The starting design is a nanobody aimed at a CDGSH-type iron-binding zinc finger protein from Thermaceae. All structures and outcomes here come from a prediction model, and real binding may differ.

Target sequence: MRLRFREKGPYVLDLPEGTPFRWNGEERRLERAKLALCRCGRSREKPFCDGSHKEAGFLAEKGELEVQ

Starting nanobody: QVQLVESGGGLVQAGGSLRLSCAVSGRTDSSSYHGWFRQAPGKEREFVATIRGSDGRALYADSVKGRFTISRDTAKNMVFLQMNSLKIEDTALYYCAVLPPFYYYDYDNPSSYLYWGQGTQVTVSS

Predicted starting complex, target first:
Amino acid sequence: MRLRFREKGPYVLDLPEGTPFRWNGEERRLERAKLALCRCGRSREKPFCDGSHKEAGFLAEKGELEVQ
Amino acid sequence: QVQLVESGGGLVQAGGSLRLSCAVSGRTDSSSYHGWFRQAPGKEREFVATIRGSDGRALYADSVKGRFTISRDTAKNMVFLQMNSLKIEDTALYYCAVLPPFYYYDYDNPSSYLYWGQGTQVTVSS
Repeated sequence: MRLRFREKGPYVLDLPEGTPFRWNGEERRLERAKLALCRCGRSREKPFCDGSHKEAGFLAEKGELEVQ
Repeated sequence: QVQLVESGGGLVQAGGSLRLSCAVSGRTDSSSYHGWFRQAPGKEREFVATIRGSDGRALYADSVKGRFTISRDTAKNMVFLQMNSLKIEDTALYYCAVLPPFYYYDYDNPSSYLYWGQGTQVTVSS
């Protein structure tokens, strides 16, 4: 499993499109091959990224974390 | 199935106004970005305006700020683009698009949007 850290942006999990996940007991499927999580602390839909980092002046370097 | 239907395009004189509408069906999720892109002949599709679903914030391309206003009616699942002070360079095919939640939110990049309408033509004449 790989967690990407976008430069000035969110954490991103790369997962296959259609991957099932459960959020607060509600089942869903990924409509894209990724899931984005808030890193800047400003999302109105935490823990998910909502794009607020673009207006926040958020500074962070890109990176990747690989877990087996 | 998500379907997007644009309407309200047409021929208008420079300095005039038009209001575009986008009806969204097959999706009840209000946290998506709903936005407008346009494509002029011989050019790539470019960002015009979008509404962030999470907070209702309107976001605009610099070329349309102060002239265009995006709004939504969440009860009717519709998005509108009020275009004022139209210029000849605003001539384009205008597309409505949706970027669903839980994904990377590069809201000004057309590659980020999953669902697209067929477009409505706006032609501005002198």

Residues are numbered sequentially along each chain, not by an antibody scheme. CDR3 makes most of the contacts. Its F102 rests on target F21, R28 and F48 and forms a backbone hydrogen bond with target A36, while Y103 lies along target L30, E31 and R32. Nanobody residues 104 to 107 span target R6, K34, the C49–G51 loop and the short helix beyond it. CDR1 and CDR2 meet target R44, E45, D50 and E55.

## Candidate 1: Y33S/L114I

Y33 in CDR1 packs against target D50 and hydrogen-bonds to its backbone, and L114 in CDR3 leans on target E31 and R32. Changing the two is expected to hurt, and the model cannot place the candidate with confidence. Serine may be too short to cover D50, though isoleucine's different branching could also matter.

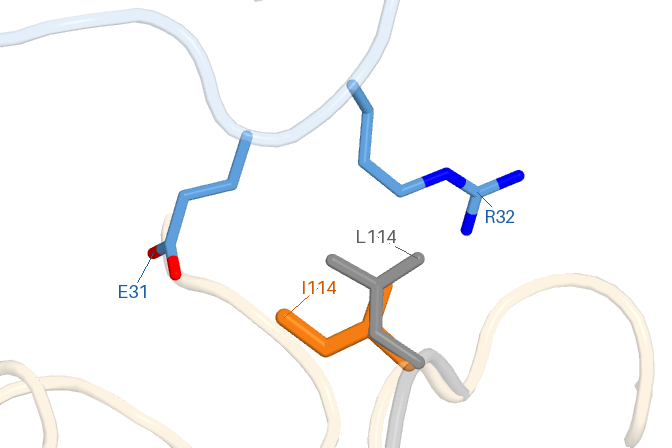
L114I beside target E31 and R32, overlaid on the earlier design's pose, with the old side chain gray, the new one orange and target residues blue. The close-ups each come from a single predicted structure, whose polar contacts are dashed; the text goes by what most predictions agree on, which may be fewer bonds.

## Candidate 2: F102W/L114V

F102 sits among target F21, R28 and F48, and L114 touches target E31 and R32. This candidate scores below the starting design and has no reliable binding position. Tryptophan may fit the aromatic patch poorly, or valine may fall short of leucine's contacts.

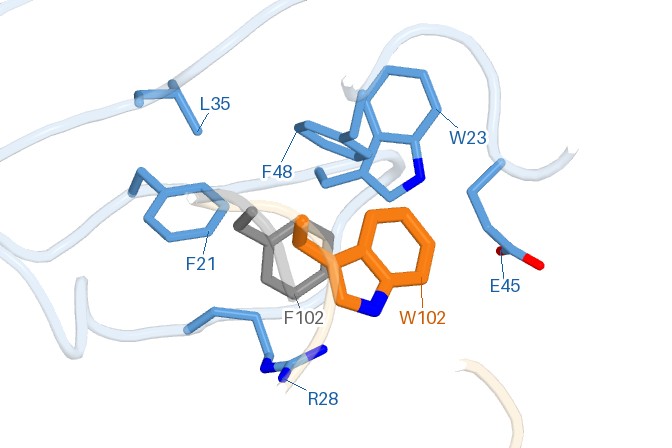
F102W among target F21, W23, R28 and F48.

## Candidate 3: L99Y/P100T

In CDR3, L99 has no consistent target contact and P100 only grazes target E31. The mutations are predicted to be damaging, leaving the placement uncertain. Contacts do not explain this; both residues may help shape the loop.

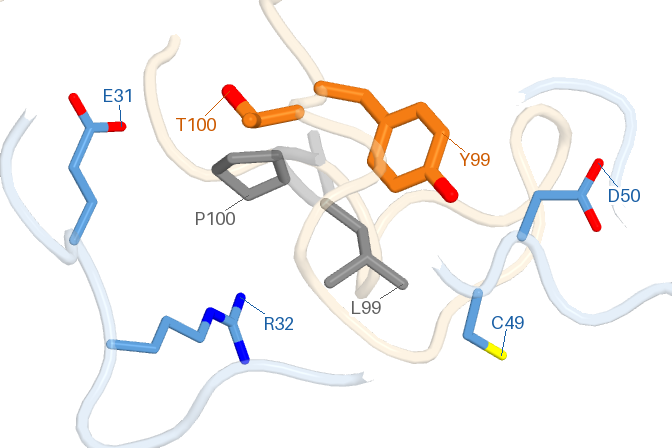
L99Y and P100T near target E31, R32, C49 and D50.

## Candidate 4: Y33L/Y105E

Y33 contacts target D50, and Y105 in CDR3 lies over target C49, D50 and G51. The candidate scores level with the starting design, which is retained. L33 has no steady partner, while E105 forms salt bridges with target R4, R6 and K34. Nanobody S31 and S54 also lose hydrogen bonds, so gains at the basic cluster may be offset around target E45 and D50.

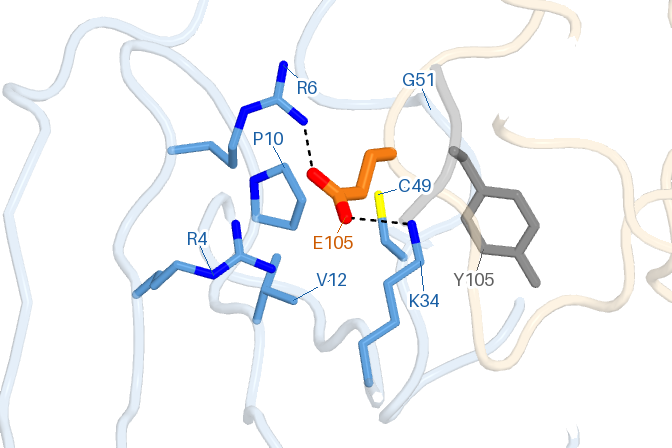
Y105E with target R4, R6, V12 and K34.

## Candidate 5: Y33F/Y104V

Y33 hydrogen-bonds to the backbone of target D50. Y104 in CDR3 hydrogen-bonds to target R6 and packs against R6, P10 and K34. The modelled interface improves, making this the best design so far.

F33 still packs on target D50 without the hydroxyl. V104 now touches target C49 and D50, while neighboring Y105 leaves C49 for target K34. The smaller valine may let this stretch of CDR3 settle more comfortably, although the two mutations cannot be separated.

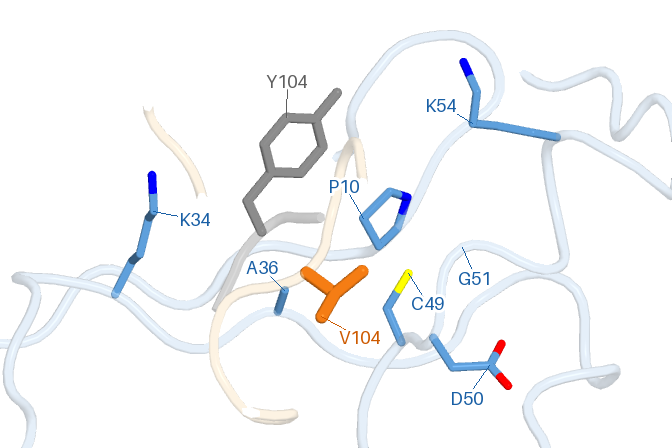
Y104V with target P10, K34, C49 and D50.

## Candidate 6: P101L/Y105E

P101 in CDR3 touches target W23. Y105 now packs on target R6 and K34, hydrogen-bonding to K34 and, through the backbone, to H53. The candidate is predicted to bind more tightly and becomes the best design so far.

L101 reaches target W23, E45 and F48, extending the nonpolar contact beside F102. E105 keeps the H53 bond, packs on target V12 and pairs with R4, R6 and K34. An acid suits this positive cluster, but Y105E brought no net gain alongside Y33L, so leucine at 101 or the earlier mutations may share the credit.

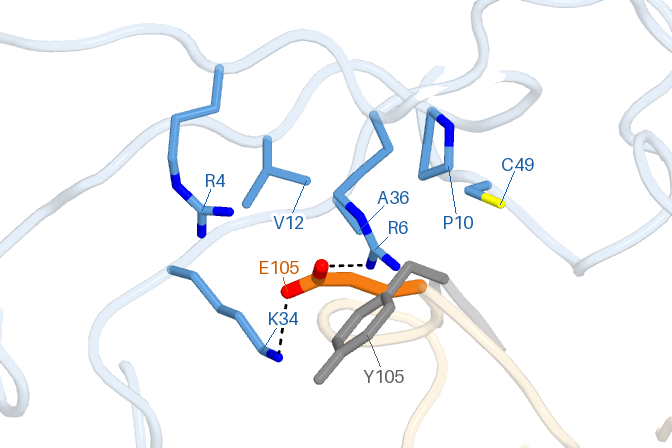
Y105E among target R4, R6, V12 and K34.

## Candidate 7: R52K/Y103S

R52 in CDR2 packs on target D50 and forms a salt bridge with E55. Y103 covers target L30, E31, R32 and K34 and hydrogen-bonds to the E31 backbone. The modelled interface deteriorates sharply.

K52 trades target E55 for salt bridges with E45 and D50. S103 stays against target R32 and K34 but loses L30 and E31. The missing ring is a plausible cause, with the redirected lysine another.

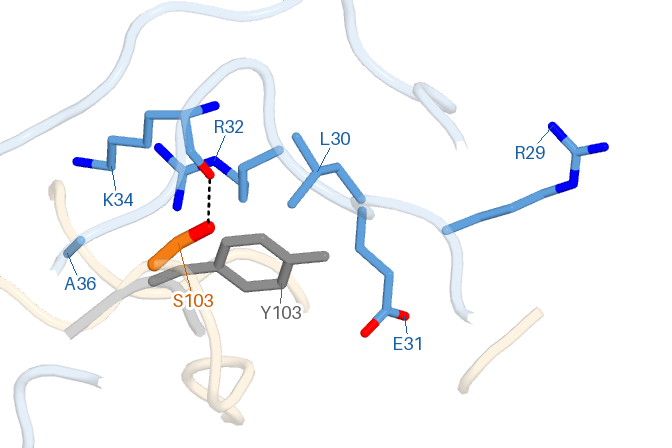
Y103S beside target L30, E31, R32 and K34.

## Candidate 8: D29E/S112T

D29 in CDR1 pairs with target R28, and S112 in CDR3 has a backbone hydrogen bond with target R32. These mutations are predicted to be tolerated, without benefit, and are not kept. E29 preserves the salt bridge, as its shared charge would suggest, while T112 only brushes target R32 and K34.

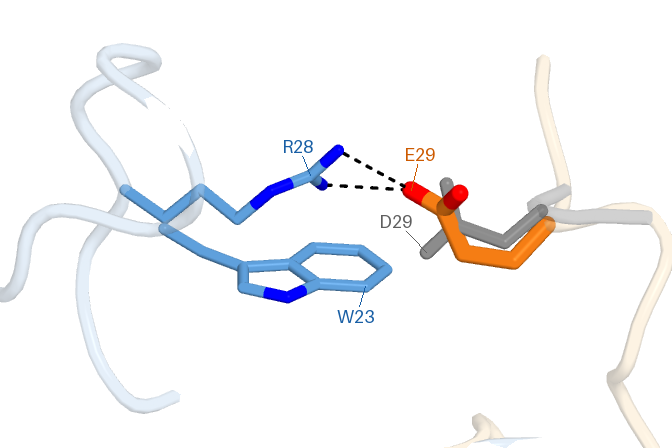
D29E near target W23 and R28.

## Candidate 9: S31Y/F102L

S31 in CDR1 hydrogen-bonds to target E45, and F102 now contacts target F21, W23, R28, L35 and F48. The candidate is predicted to bind more weakly than the best design so far.

Y31 finds no lasting contact. L102 keeps the backbone bond to target A36 but no longer reaches W23 or R28. Leucine probably covers this broad patch less fully than a flat ring, and the lost E45 bond may add to the cost.

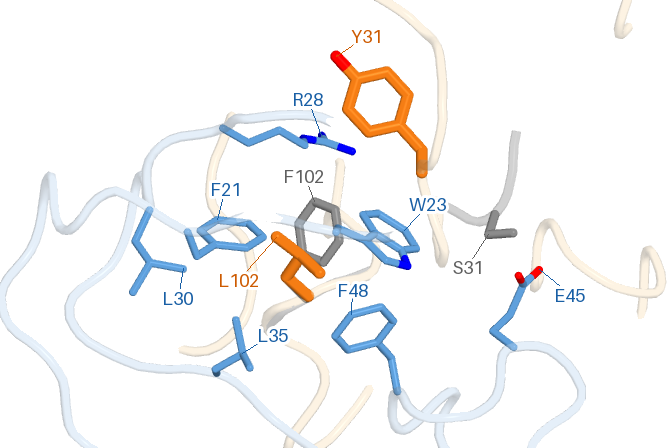
F102L and S31Y with target F21, W23, R28, E45 and F48.

## Candidate 10: Y103P/Y107W

Y103 lies along target L30–R32 and K34. Y107, also in CDR3, packs on target G51 and K54 and hydrogen-bonds to E55. The pair is expected to hurt badly, and no dependable pose emerges. Proline removes both the aromatic ring and a backbone NH, while tryptophan may be unable to reproduce the bond to E55.

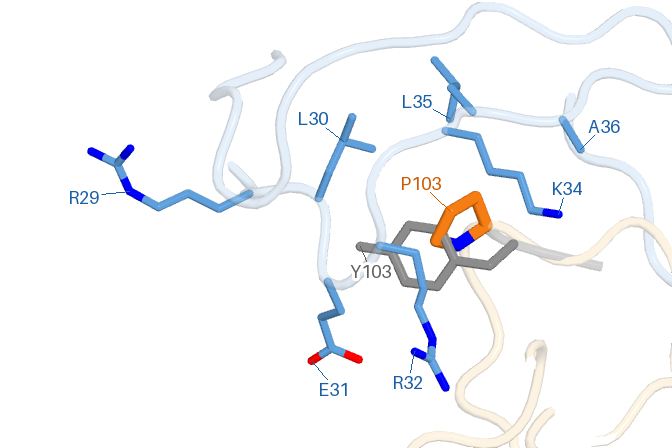
Y103P with target L30, E31, R32 and K34.

## Candidate 11: Y103G/Y113D

Y103 spans the target loop around E31, and Y113 in CDR3 makes a backbone hydrogen bond with target R32. The result scores far below the best design so far, with its placement unresolved. Glycine gives up all side-chain packing and probably loosens the loop; losing the ring at 113 may unsettle it further.

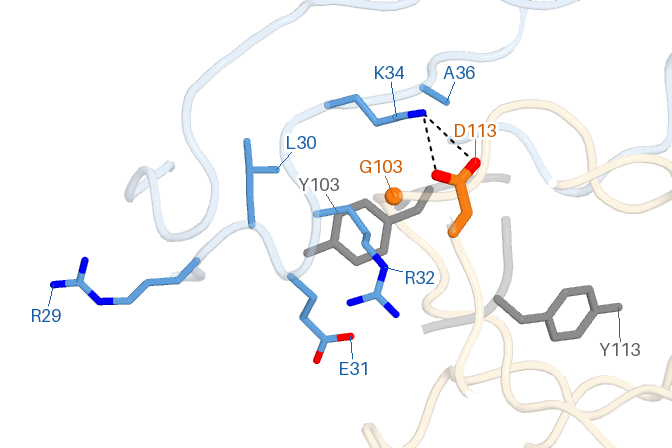
Y103G and Y113D near target L30, E31, R32 and K34.

## Candidate 12: E105Y/S112D

E105 pairs with target R4, R6 and K34, while S112 has its backbone bond with target R32. Together the mutations are predicted to be damaging. Y105 packs on target R6, V12, K34 and A36 but cannot form salt bridges, and D112 merely keeps the R32 bond. Leaving the basic cluster without its central acid is the likelier cause.

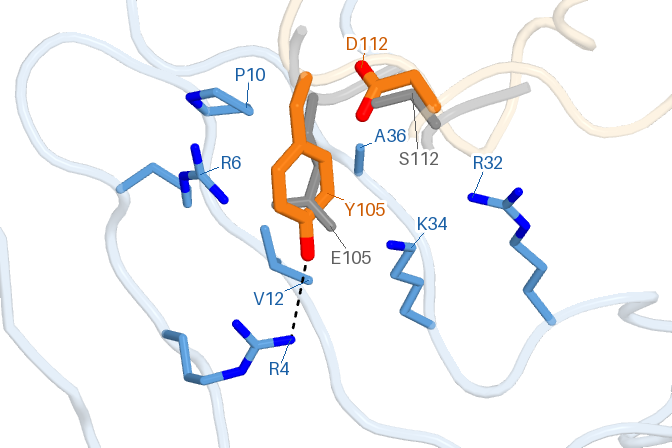
E105Y and S112D with target R4, R6, R32 and K34.

## Candidate 13: S31V/F102S

S31 hydrogen-bonds to target E45, and F102 fills the patch around target F21, W23 and F48. Predicted binding is much weaker, and the model settles on no convincing arrangement. Serine would leave the nonpolar patch largely uncovered, and valine has no hydroxyl to offer E45.

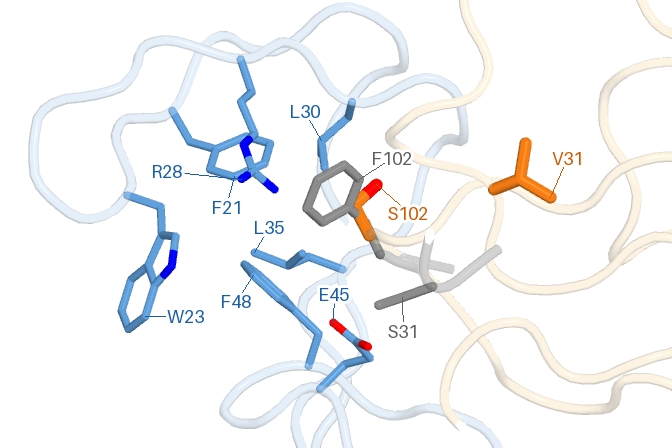
F102S and S31V with target F21, W23, E45 and F48.

## Candidate 14: Y103F/D106G

Y103 hydrogen-bonds to the backbone of target E31, and D106 in CDR3 forms a salt bridge with target R6. This candidate is expected to hurt severely and cannot be positioned reliably. The ring at 103 survives, so the cause may be its missing hydroxyl, the lost charge and added flexibility at 106, or both.

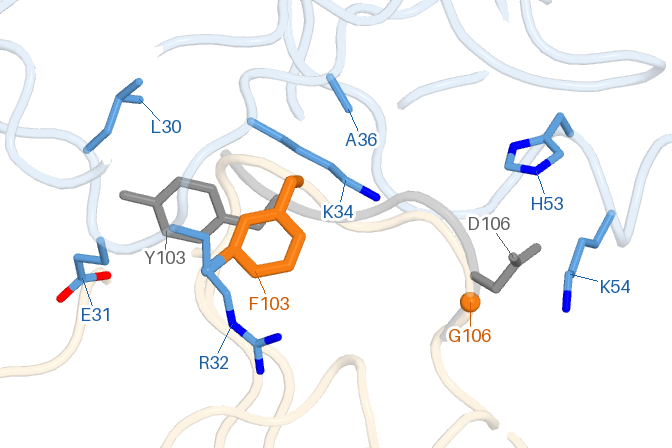
Y103F and D106G near target E31, R32, K34 and K54.

## Candidate 15: L59N/D106E

L59 in CDR2 makes only glancing contact with target E55, and D106 pairs with target R6. The modelled interface is about as good as before, and neither mutation is carried forward. N59 remains peripheral and E106 keeps the salt bridge, suggesting that either acid can serve here.

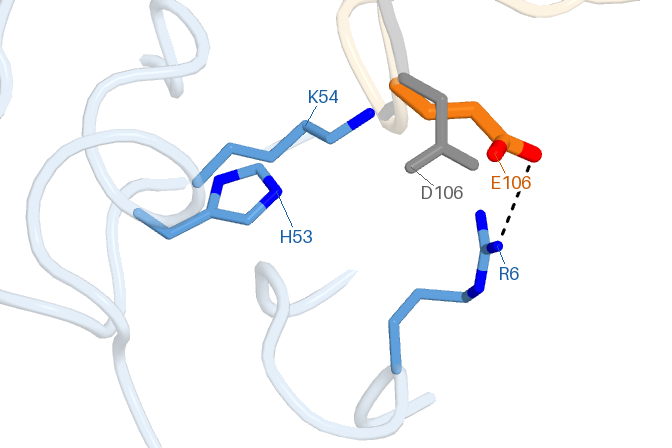
D106E with target R6, H53 and K54.

## Candidate 16: S30H/S112D

S30 in CDR1 has no regular target contact, and S112 makes its backbone bond with target R32. The combination is predicted to be advantageous and is the new best design so far.

H30 just reaches target E45, while D112 forms a salt bridge with target K34. Nanobody D55 also gains a salt bridge with target R44, and Y103 a backbone bond with K34. Another acid at the basic face plausibly helps. However, D112 did not make this bridge when paired with Y105, so its value may depend on its neighbors, and H30 may contribute.

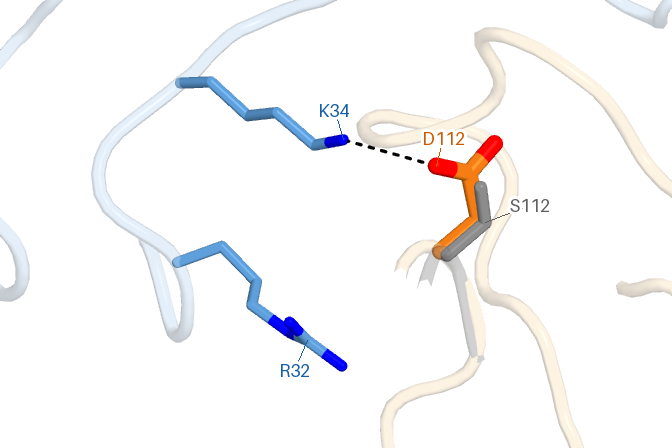
S112D beside target R32 and K34.

## Candidate 17: P110D/S111E

In CDR3, P110 stays clear of the target and S111 has a backbone hydrogen bond with target R32. The candidate scores about the same as the best design so far and is not adopted. E111 retains the backbone bond, but neither new acid finds a charged partner, which probably explains the lack of gain.

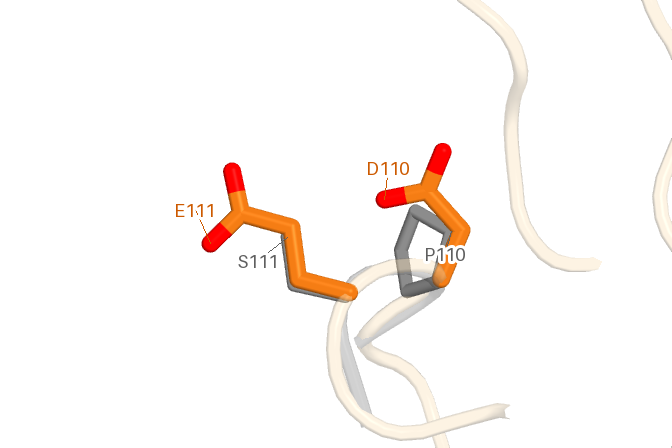
Close-up of P110D and S111E, with no target residue near enough to be drawn.

## The resulting design

Candidate 16 is the best overall, carrying S30H/Y33F/P101L/Y104V/Y105E/S112D. It scores far above the starting design, although confidence in its predicted interface is only moderate.

Final nanobody: QVQLVESGGGLVQAGGSLRLSCAVSGRTDHSSFHGWFRQAPGKEREFVATIRGSDGRALYADSVKGRFTISRDTAKNMVFLQMNSLKIEDTALYYCAVLPLFYVEDYDNPSDYLYWGQGTQVTVSS

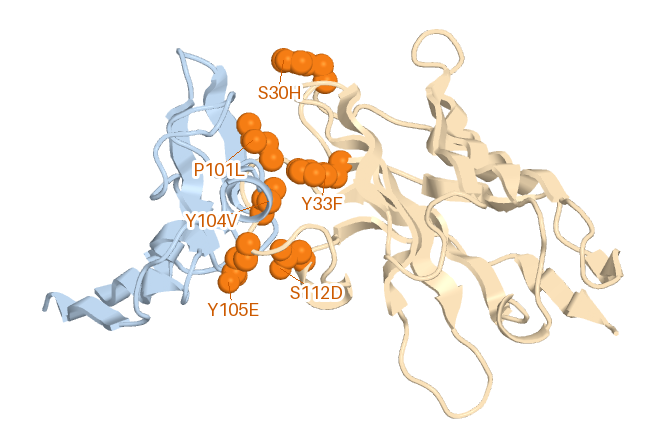
The final complex, with the target pale blue, the nanobody pale orange and side chains that differ from the start as orange spheres.

## What the target wants

Because the mutations came in pairs, preferences at single positions are inferences. The predictions favor a CDR3 that covers the nonpolar patch of target F21, W23, L35 and F48 with leucine at 101 and phenylalanine at 102, followed by tyrosine at 103 along target E31, R32 and K34. A compact valine at 104 and phenylalanine at 33 suit the target's C49–D50 loop.

They also favor acids that reach the target's basic face: E105 for R4, R6 and K34, aspartate or glutamate at 106 for R6, and D112 for K34. Around the edge, the favored design keeps nanobody S31 on target E45, and nanobody R52 and Y107 on target E55.

The predictions argue against replacing F102 or Y103, since every candidate that does so scores lower, even with another aromatic residue. They also discourage removing the acids at 105 and 106 or disturbing L99, P100 and L114, and they show no reward for extra negative charge that has no partner within reach.